Mutating a nanobody against a DUF2251 domain-containing protein

The nanobody covers a patch of loops and short strands on its target, a DUF2251 domain-containing protein from Streptosporangiaceae. Prolines, aromatic rings and acidic side chains share this surface. All structures and binding outcomes described here are computed predictions rather than measurements.

Target sequence: MIVRCVQITGPDGEPIDAYPGVHVGGQYVVLEVYSDAEVYYVRIIGDDDESPGTLWDPSMFETVDPRIPTCWTMTLEDGMLRAAPSSWHRVGFWNDYFDRAPQAVADFEEGKAATLAESTCL

Starting nanobody: EVQLVESGGGLVQPGRSLTLSCAASGFTFGYYIMGWYRQAPGKQRELVAAIGNGSTAYADSVKGRFTISRDNAKNSIYLQMNSLRPEDTALYYCAADHQPIRSLDYWGQGTQVTVSS

Numbering runs sequentially along each chain, without an antibody scheme, and residues belong to the binder unless marked as the target's. Each trial modifies the current lead, initially the starting nanobody, and is compared with it.

Trial 1. Problem: What does Asp97→Ala do in CDR3? Solution: The variant ranks lower. Asp97 rests against target Pro11 and hydrogen-bonds to target Tyr19. Alanine cannot make that bond, which may be why the binder can no longer be placed reliably.

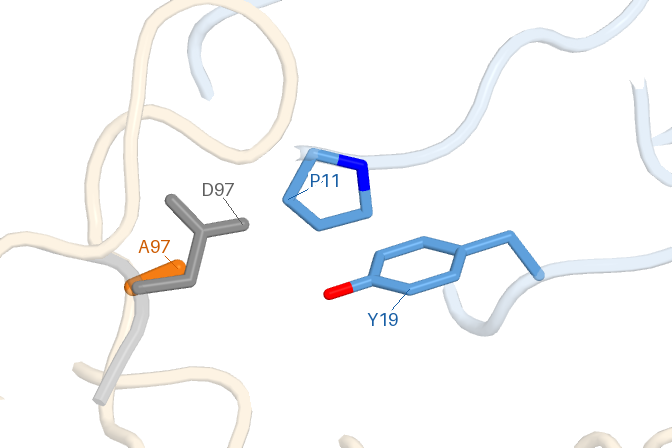
Asp97→Ala, with the old side chain gray, the new one orange, and target Pro11 and Tyr19 blue. Here and below, any dashes link polar atoms that lie close in one sampled model; the text counts only contacts that most of the models share.

Trial 2. Problem: How does Tyr31→Asp/Asp97→Ser/Ile101→Asn, spanning CDR1 and CDR3, fare? Solution: The predicted effect is negative. Asp31 keeps the contact with target Phe98 and adds a salt bridge to target Arg100, while position 101 moves from target Leu55 to target Asp57. Ser97 only grazes target Tyr19. Its lost hydrogen bond is a plausible cause, though the mutations are not separated.

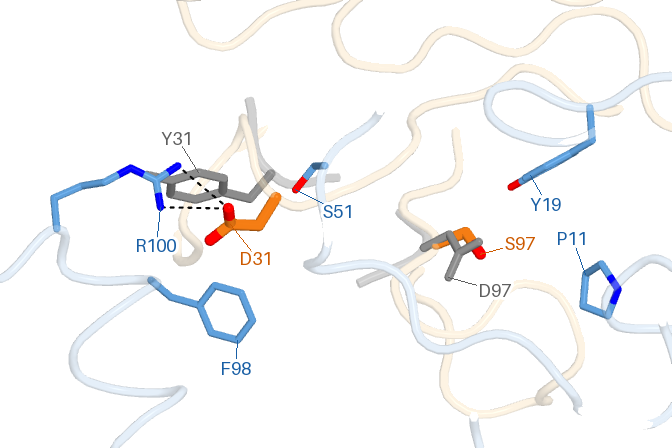
Tyr31→Asp/Asp97→Ser with target Pro11, Tyr19, Phe98 and Arg100.

Trial 3. Problem: Does shortening a CDR3 amide, Gln99→Asn, matter? Solution: The rank is about the same, and the mutation is not kept. Position 99 trades target Thr54 for target Leu55. Ile33 picks up the former as Ile101 releases the latter, suggesting a roughly even exchange.

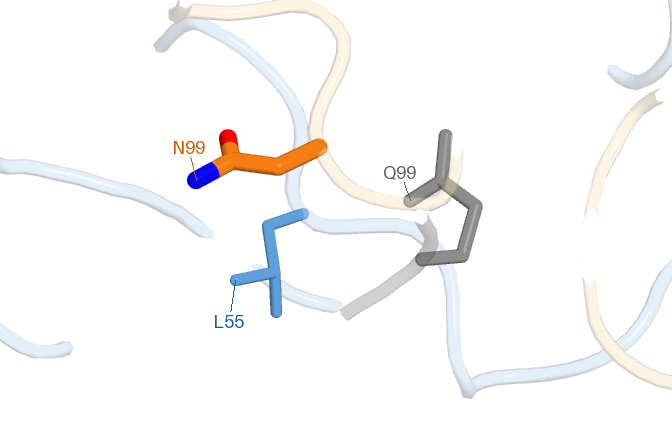
Gln99→Asn near target Leu55, with the old binder laid onto the new pose.

Trial 4. Problem: What about an aromatic ring there, Gln99→Phe? Solution: The predicted effect is roughly neutral, so the current lead stays. Phe99 also leaves target Thr54 and takes over from Ile101 against target Leu55. New contacts, including His98 against target Phe98, bring no net advantage.

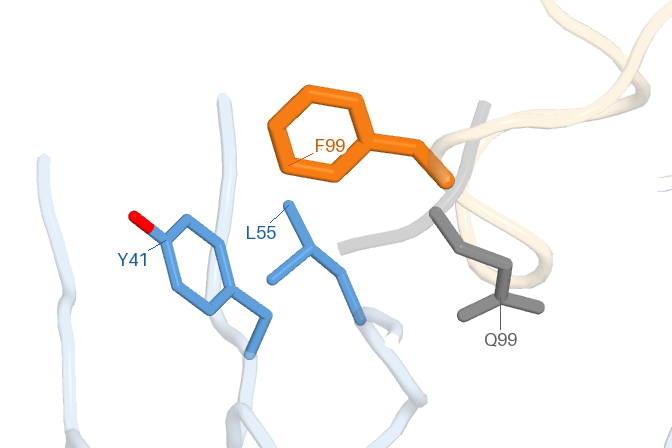
Gln99→Phe near target Tyr41 and Leu55, with the old binder laid onto the new pose.

Trial 5. Problem: What follows from an acid in CDR1 and two new prolines in CDR3, Tyr31→Glu/Gln99→Pro/Ile101→Pro? Solution: The rank hardly moves, and nothing is carried forward. Glu31 exchanges packing against target Phe98 for a backbone hydrogen bond to target Ser51 and a salt bridge to target Arg100. Pro99 meets target Leu55, while Pro101 has no lasting partner. Gains and losses appear to cancel.

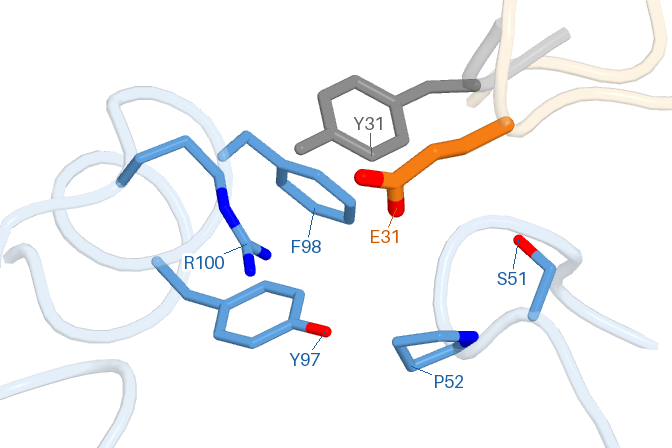
Tyr31→Glu with target Ser51, Phe98 and Arg100.

Trial 6. Problem: What happens when Asp97→Gly removes a CDR3 side chain altogether? Solution: This design ranks lower. Glycine loses the contact with target Pro11 and merely brushes target Tyr19. Together with alanine and serine, it suggests that small residues cannot replace aspartate's reach and hydrogen bonding.

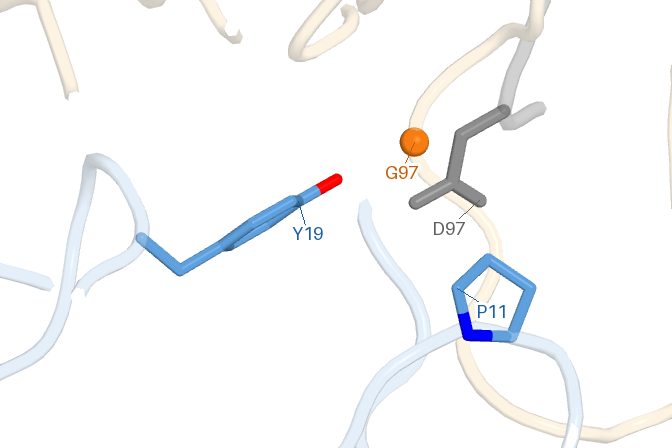
Asp97→Gly beside target Pro11 and Tyr19.

Trial 7. Problem: What does Asp105→Ser do near the end of CDR3? Solution: It ranks far higher and becomes the current lead. Neither residue holds a steady target contact here, so direct contacts do not explain the gain. The pose shifts: Tyr31 meets target Leu55, Ile33 meets target Thr54, and Asn53 pairs backbones with target Ser51. Asp60 also moves away from the like-charged target Asp17. Removing a negative charge may ease the approach to this acidic surface.

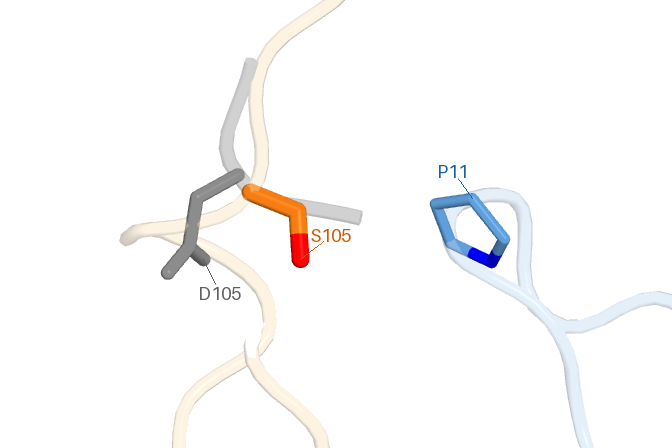
Asp105→Ser near target Pro11, with the old binder laid onto the new pose.

Trial 8. Problem: How does Gly52→Leu/Ser55→Asn/Ile101→Asn, across CDR2 and CDR3, compare? Solution: The predicted effect is positive, and all three join the current lead. Where glycine scarcely reaches the target, Leu52 lays a hydrophobic side chain against target Pro20, Thr54 and Trp56. Position 55 swaps hydrogen bonds with target Gly21 and Glu50 for bonding to target Asp48. Asn101 turns glancing contact with target Glu38 and Val39 into packing and hydrogen-bonds to the former's backbone. Any of these could contribute.

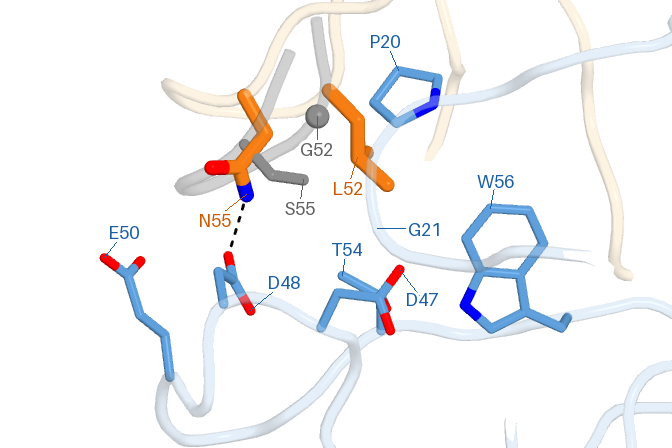
Gly52→Leu/Ser55→Asn with target Pro20, Asp48, Glu50, Thr54 and Trp56.

Trial 9. Problem: What comes of a short, neutral side chain in CDR3, Arg102→Asn? Solution: The variant ranks far lower. Arg102 hydrogen-bonds to target Thr9 and the backbone of target Gly10, and forms a salt bridge with target Asp57. Asn102 only skims target Pro11, and the pose shifts. Both length and charge probably matter.

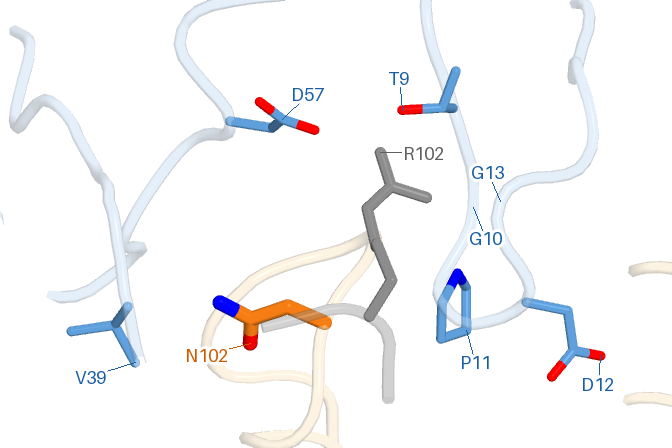
Arg102→Asn with target Thr9, Gly10, Pro11 and Asp57.

Trial 10. Problem: And a bulky ring at that position, Arg102→Phe? Solution: The predicted effect is strongly negative. Phenylalanine cannot reproduce arginine's polar bonds and finds no stable partner. In the shifted pose, Asp97 also loses target Gly10 and Pro11. Bulk alone seems insufficient.

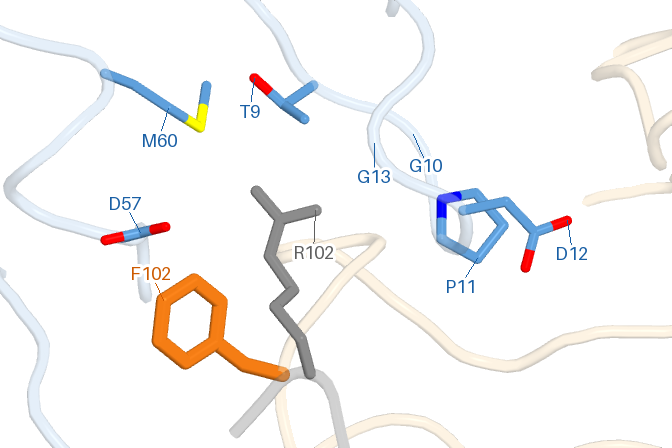
Arg102→Phe with target Thr9, Gly10, Asp57 and Met60.

Trial 11. Problem: How does CDR3 respond to Asp97→Phe/Gln99→Ile/Arg102→His? Solution: The design ranks far lower. It adopts a different pose, with Phe97 lacking steady contact, Ile99 against target Met1 and Val33, and His102 against target Tyr40. The original residues' hydrogen bonds to target Thr9, Gly10, Tyr19 and Asp57 are gone, which plausibly leaves the loop unanchored.

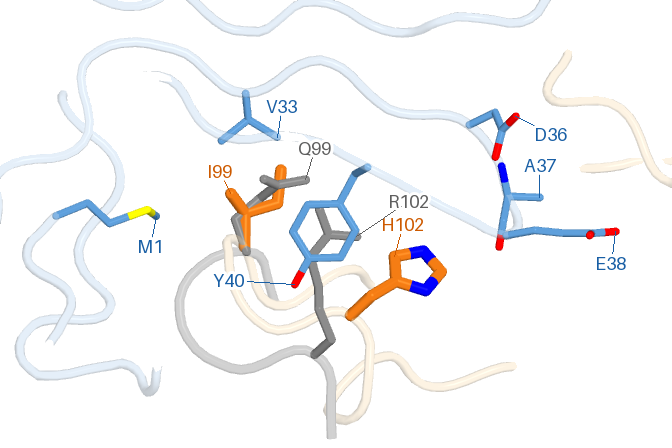
Gln99→Ile/Arg102→His near target Met1, Val33 and Tyr40, with the old binder laid onto the new pose.

Trial 12. Problem: Where does the single CDR3 mutation Gln99→Tyr rank? Solution: Far lower. In the current lead, Gln99 hydrogen-bonds to the backbones of target Thr9 and Asp57. Tyrosine keeps only the first bond, although it packs widely, against target Ile8, Tyr19, Trp56, Asp57 and Met60. Asp97 and Pro100 each lose some packing, so the ring may crowd its neighbours. The earlier tolerance for phenylalanine belongs to a pose in which Gln99 lacks these bonds.

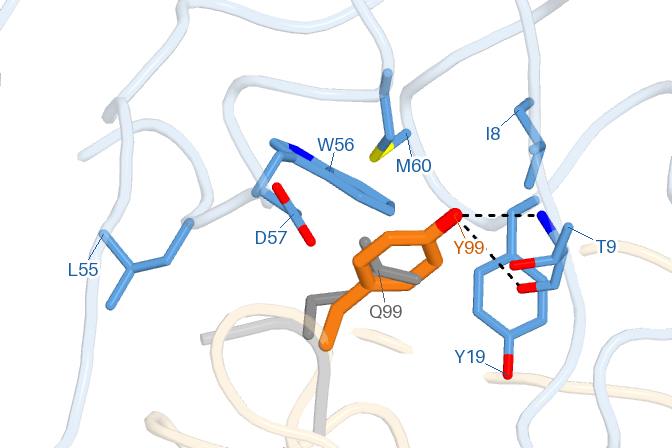
Gln99→Tyr among target Ile8, Thr9, Tyr19, Trp56, Asp57 and Met60.

Trial 13. Problem: What does Leu52→Thr/Asp97→Tyr/Gln99→His do across CDR2 and CDR3? Solution: Its predicted effect is strongly negative. No dependable pose emerges, so the new contacts are unknown. Leu52's hydrophobic packing and the hydrogen bonds of Asp97 and Gln99 are all at stake, and no single mutation can be blamed.

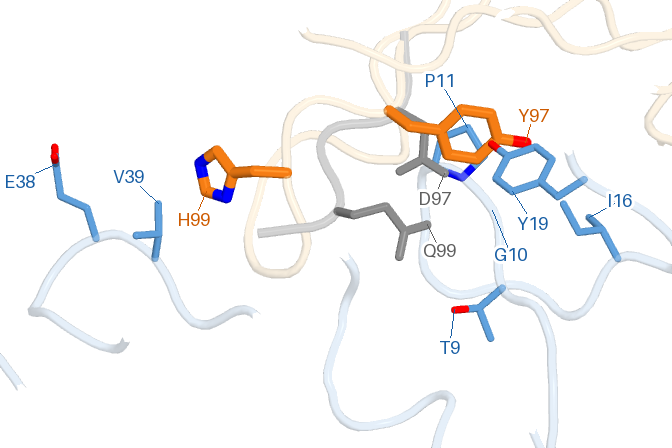
Asp97→Tyr/Gln99→His laid onto the earlier design's pose, near target Thr9, Pro11 and Tyr19.

Trial 14. Problem: What if CDR2 gains a proline and CDR3 loses one, in Ile51→Pro/Gln99→Arg/Pro100→Asn? Solution: The variant ranks far lower. Its placement is too uncertain to read. In the current lead, Ile51 hardly reaches target Pro20, whereas Pro100 nestles against target Val39, Tyr41 and Leu55 and pairs backbones with target Tyr40. Altered loop shapes or the loss of Gln99's bonds could be responsible.

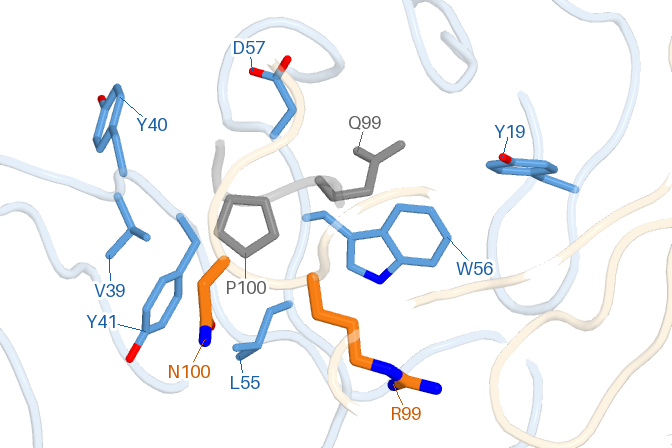
Gln99→Arg/Pro100→Asn laid onto the earlier design's pose, near target Val39, Tyr40, Tyr41 and Leu55.

Trial 15. Problem: How does an aliphatic side chain in CDR3, Arg102→Leu, perform? Solution: The predicted effect is large and negative. Leucine still touches target Asp57, but offers neither a salt bridge nor side-chain hydrogen bonds. The pose shifts, and Ile33 and Ala57 leave target Pro20. Packing apparently cannot substitute for arginine's polar network.

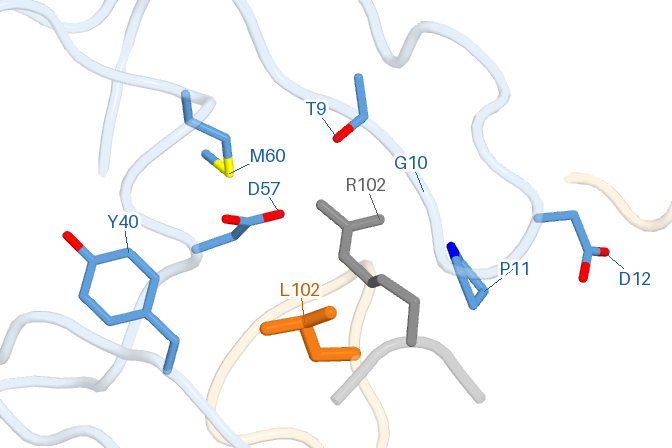
Arg102→Leu with target Thr9, Gly10, Tyr40 and Asp57.

Trial 16. Problem: What results from Thr56→Met/Ala96→Met/Arg102→Gln in CDR2 and CDR3? Solution: This combination ranks far lower. Thr56 and Ala96 lightly touch target Pro20 and Pro11, respectively, and neither methionine finds a steady contact. Gln102 just grazes target Pro11 in a shifted pose. Given the single mutations at 102, losing arginine is the likeliest cause, though it is not isolated here.

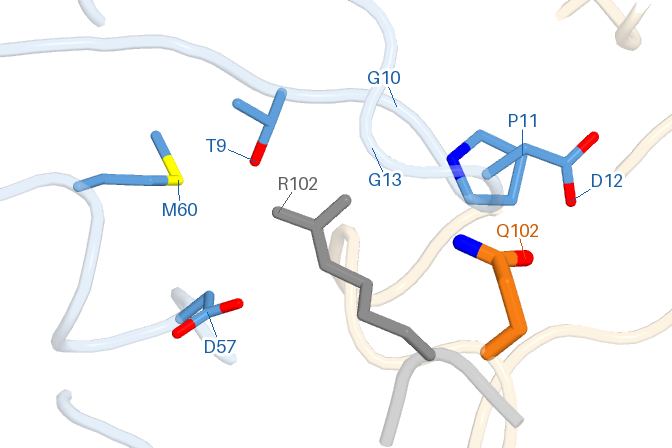
Arg102→Gln with target Thr9, Gly10, Pro11 and Asp57.

Trial 17. Problem: How do larger hydrophobic residues in CDR2 and CDR3, Thr56→Phe/Ala57→Met/Asp97→Met, compare? Solution: The predicted effect is strongly negative. No trustworthy pose is found. Thr56 is peripheral in the current lead, but Ala57 lies against target Ala18, Tyr19 and Pro20, where methionine may not fit. Met97 also cannot reproduce aspartate's bond to target Tyr19. Either could contribute.

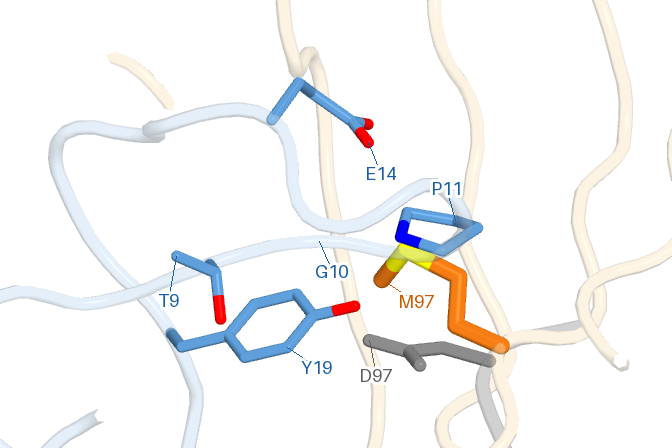
Asp97→Met laid onto the earlier design's pose, near target Gly10, Pro11 and Tyr19.

The best design overall comes from trial 8. It carries Gly52→Leu/Ser55→Asn/Ile101→Asn/Asp105→Ser, ranks far higher than the start, and has a confidently predicted interface.

Final sequence: EVQLVESGGGLVQPGRSLTLSCAASGFTFGYYIMGWYRQAPGKQRELVAAILNGNTAYADSVKGRFTISRDNAKNSIYLQMNSLRPEDTALYYCAADHQPNRSLSYWGQGTQVTVSS

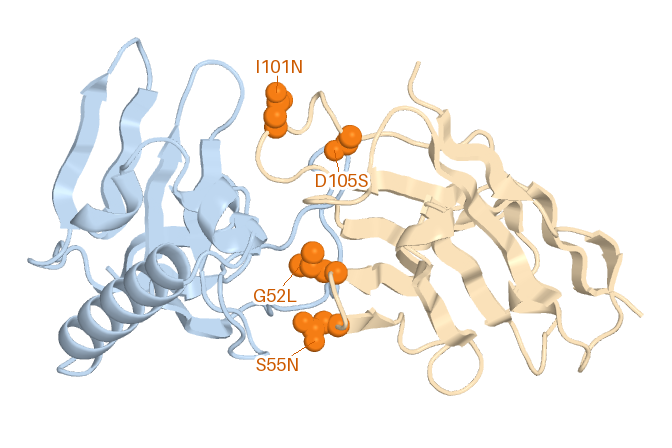
The whole final complex, with the target pale blue, the binder pale orange, and side chains that differ from the start as orange spheres.

What, then, does this target want? The predictions favor a precisely bonded CDR3: aspartate at 97 for target Tyr19, glutamine at 99 for the backbones of target Thr9 and Asp57, and a long, positive arginine at 102 bridging target Thr9, Gly10 and Asp57. Pro100 supplies compact packing between them. At 105 they strongly favor neutral serine over aspartate, and in the final model it hydrogen-bonds to the backbone of target Pro11.

Around this core, nonpolar Ile33, Leu47, Ala50 and Ala57 cover the patch formed by target Tyr19 and Pro20, while framework Arg45 and Trp107 engage target Asp12. Hydrophobic Leu52 and the amides Asn55 and Asn101 are favored as a group. The predictions argue against shrinking Asp97, replacing Arg102, restoring the acid at 105, or putting tyrosine at 99 in this pose, where broader packing does not appear to repay a disturbed network.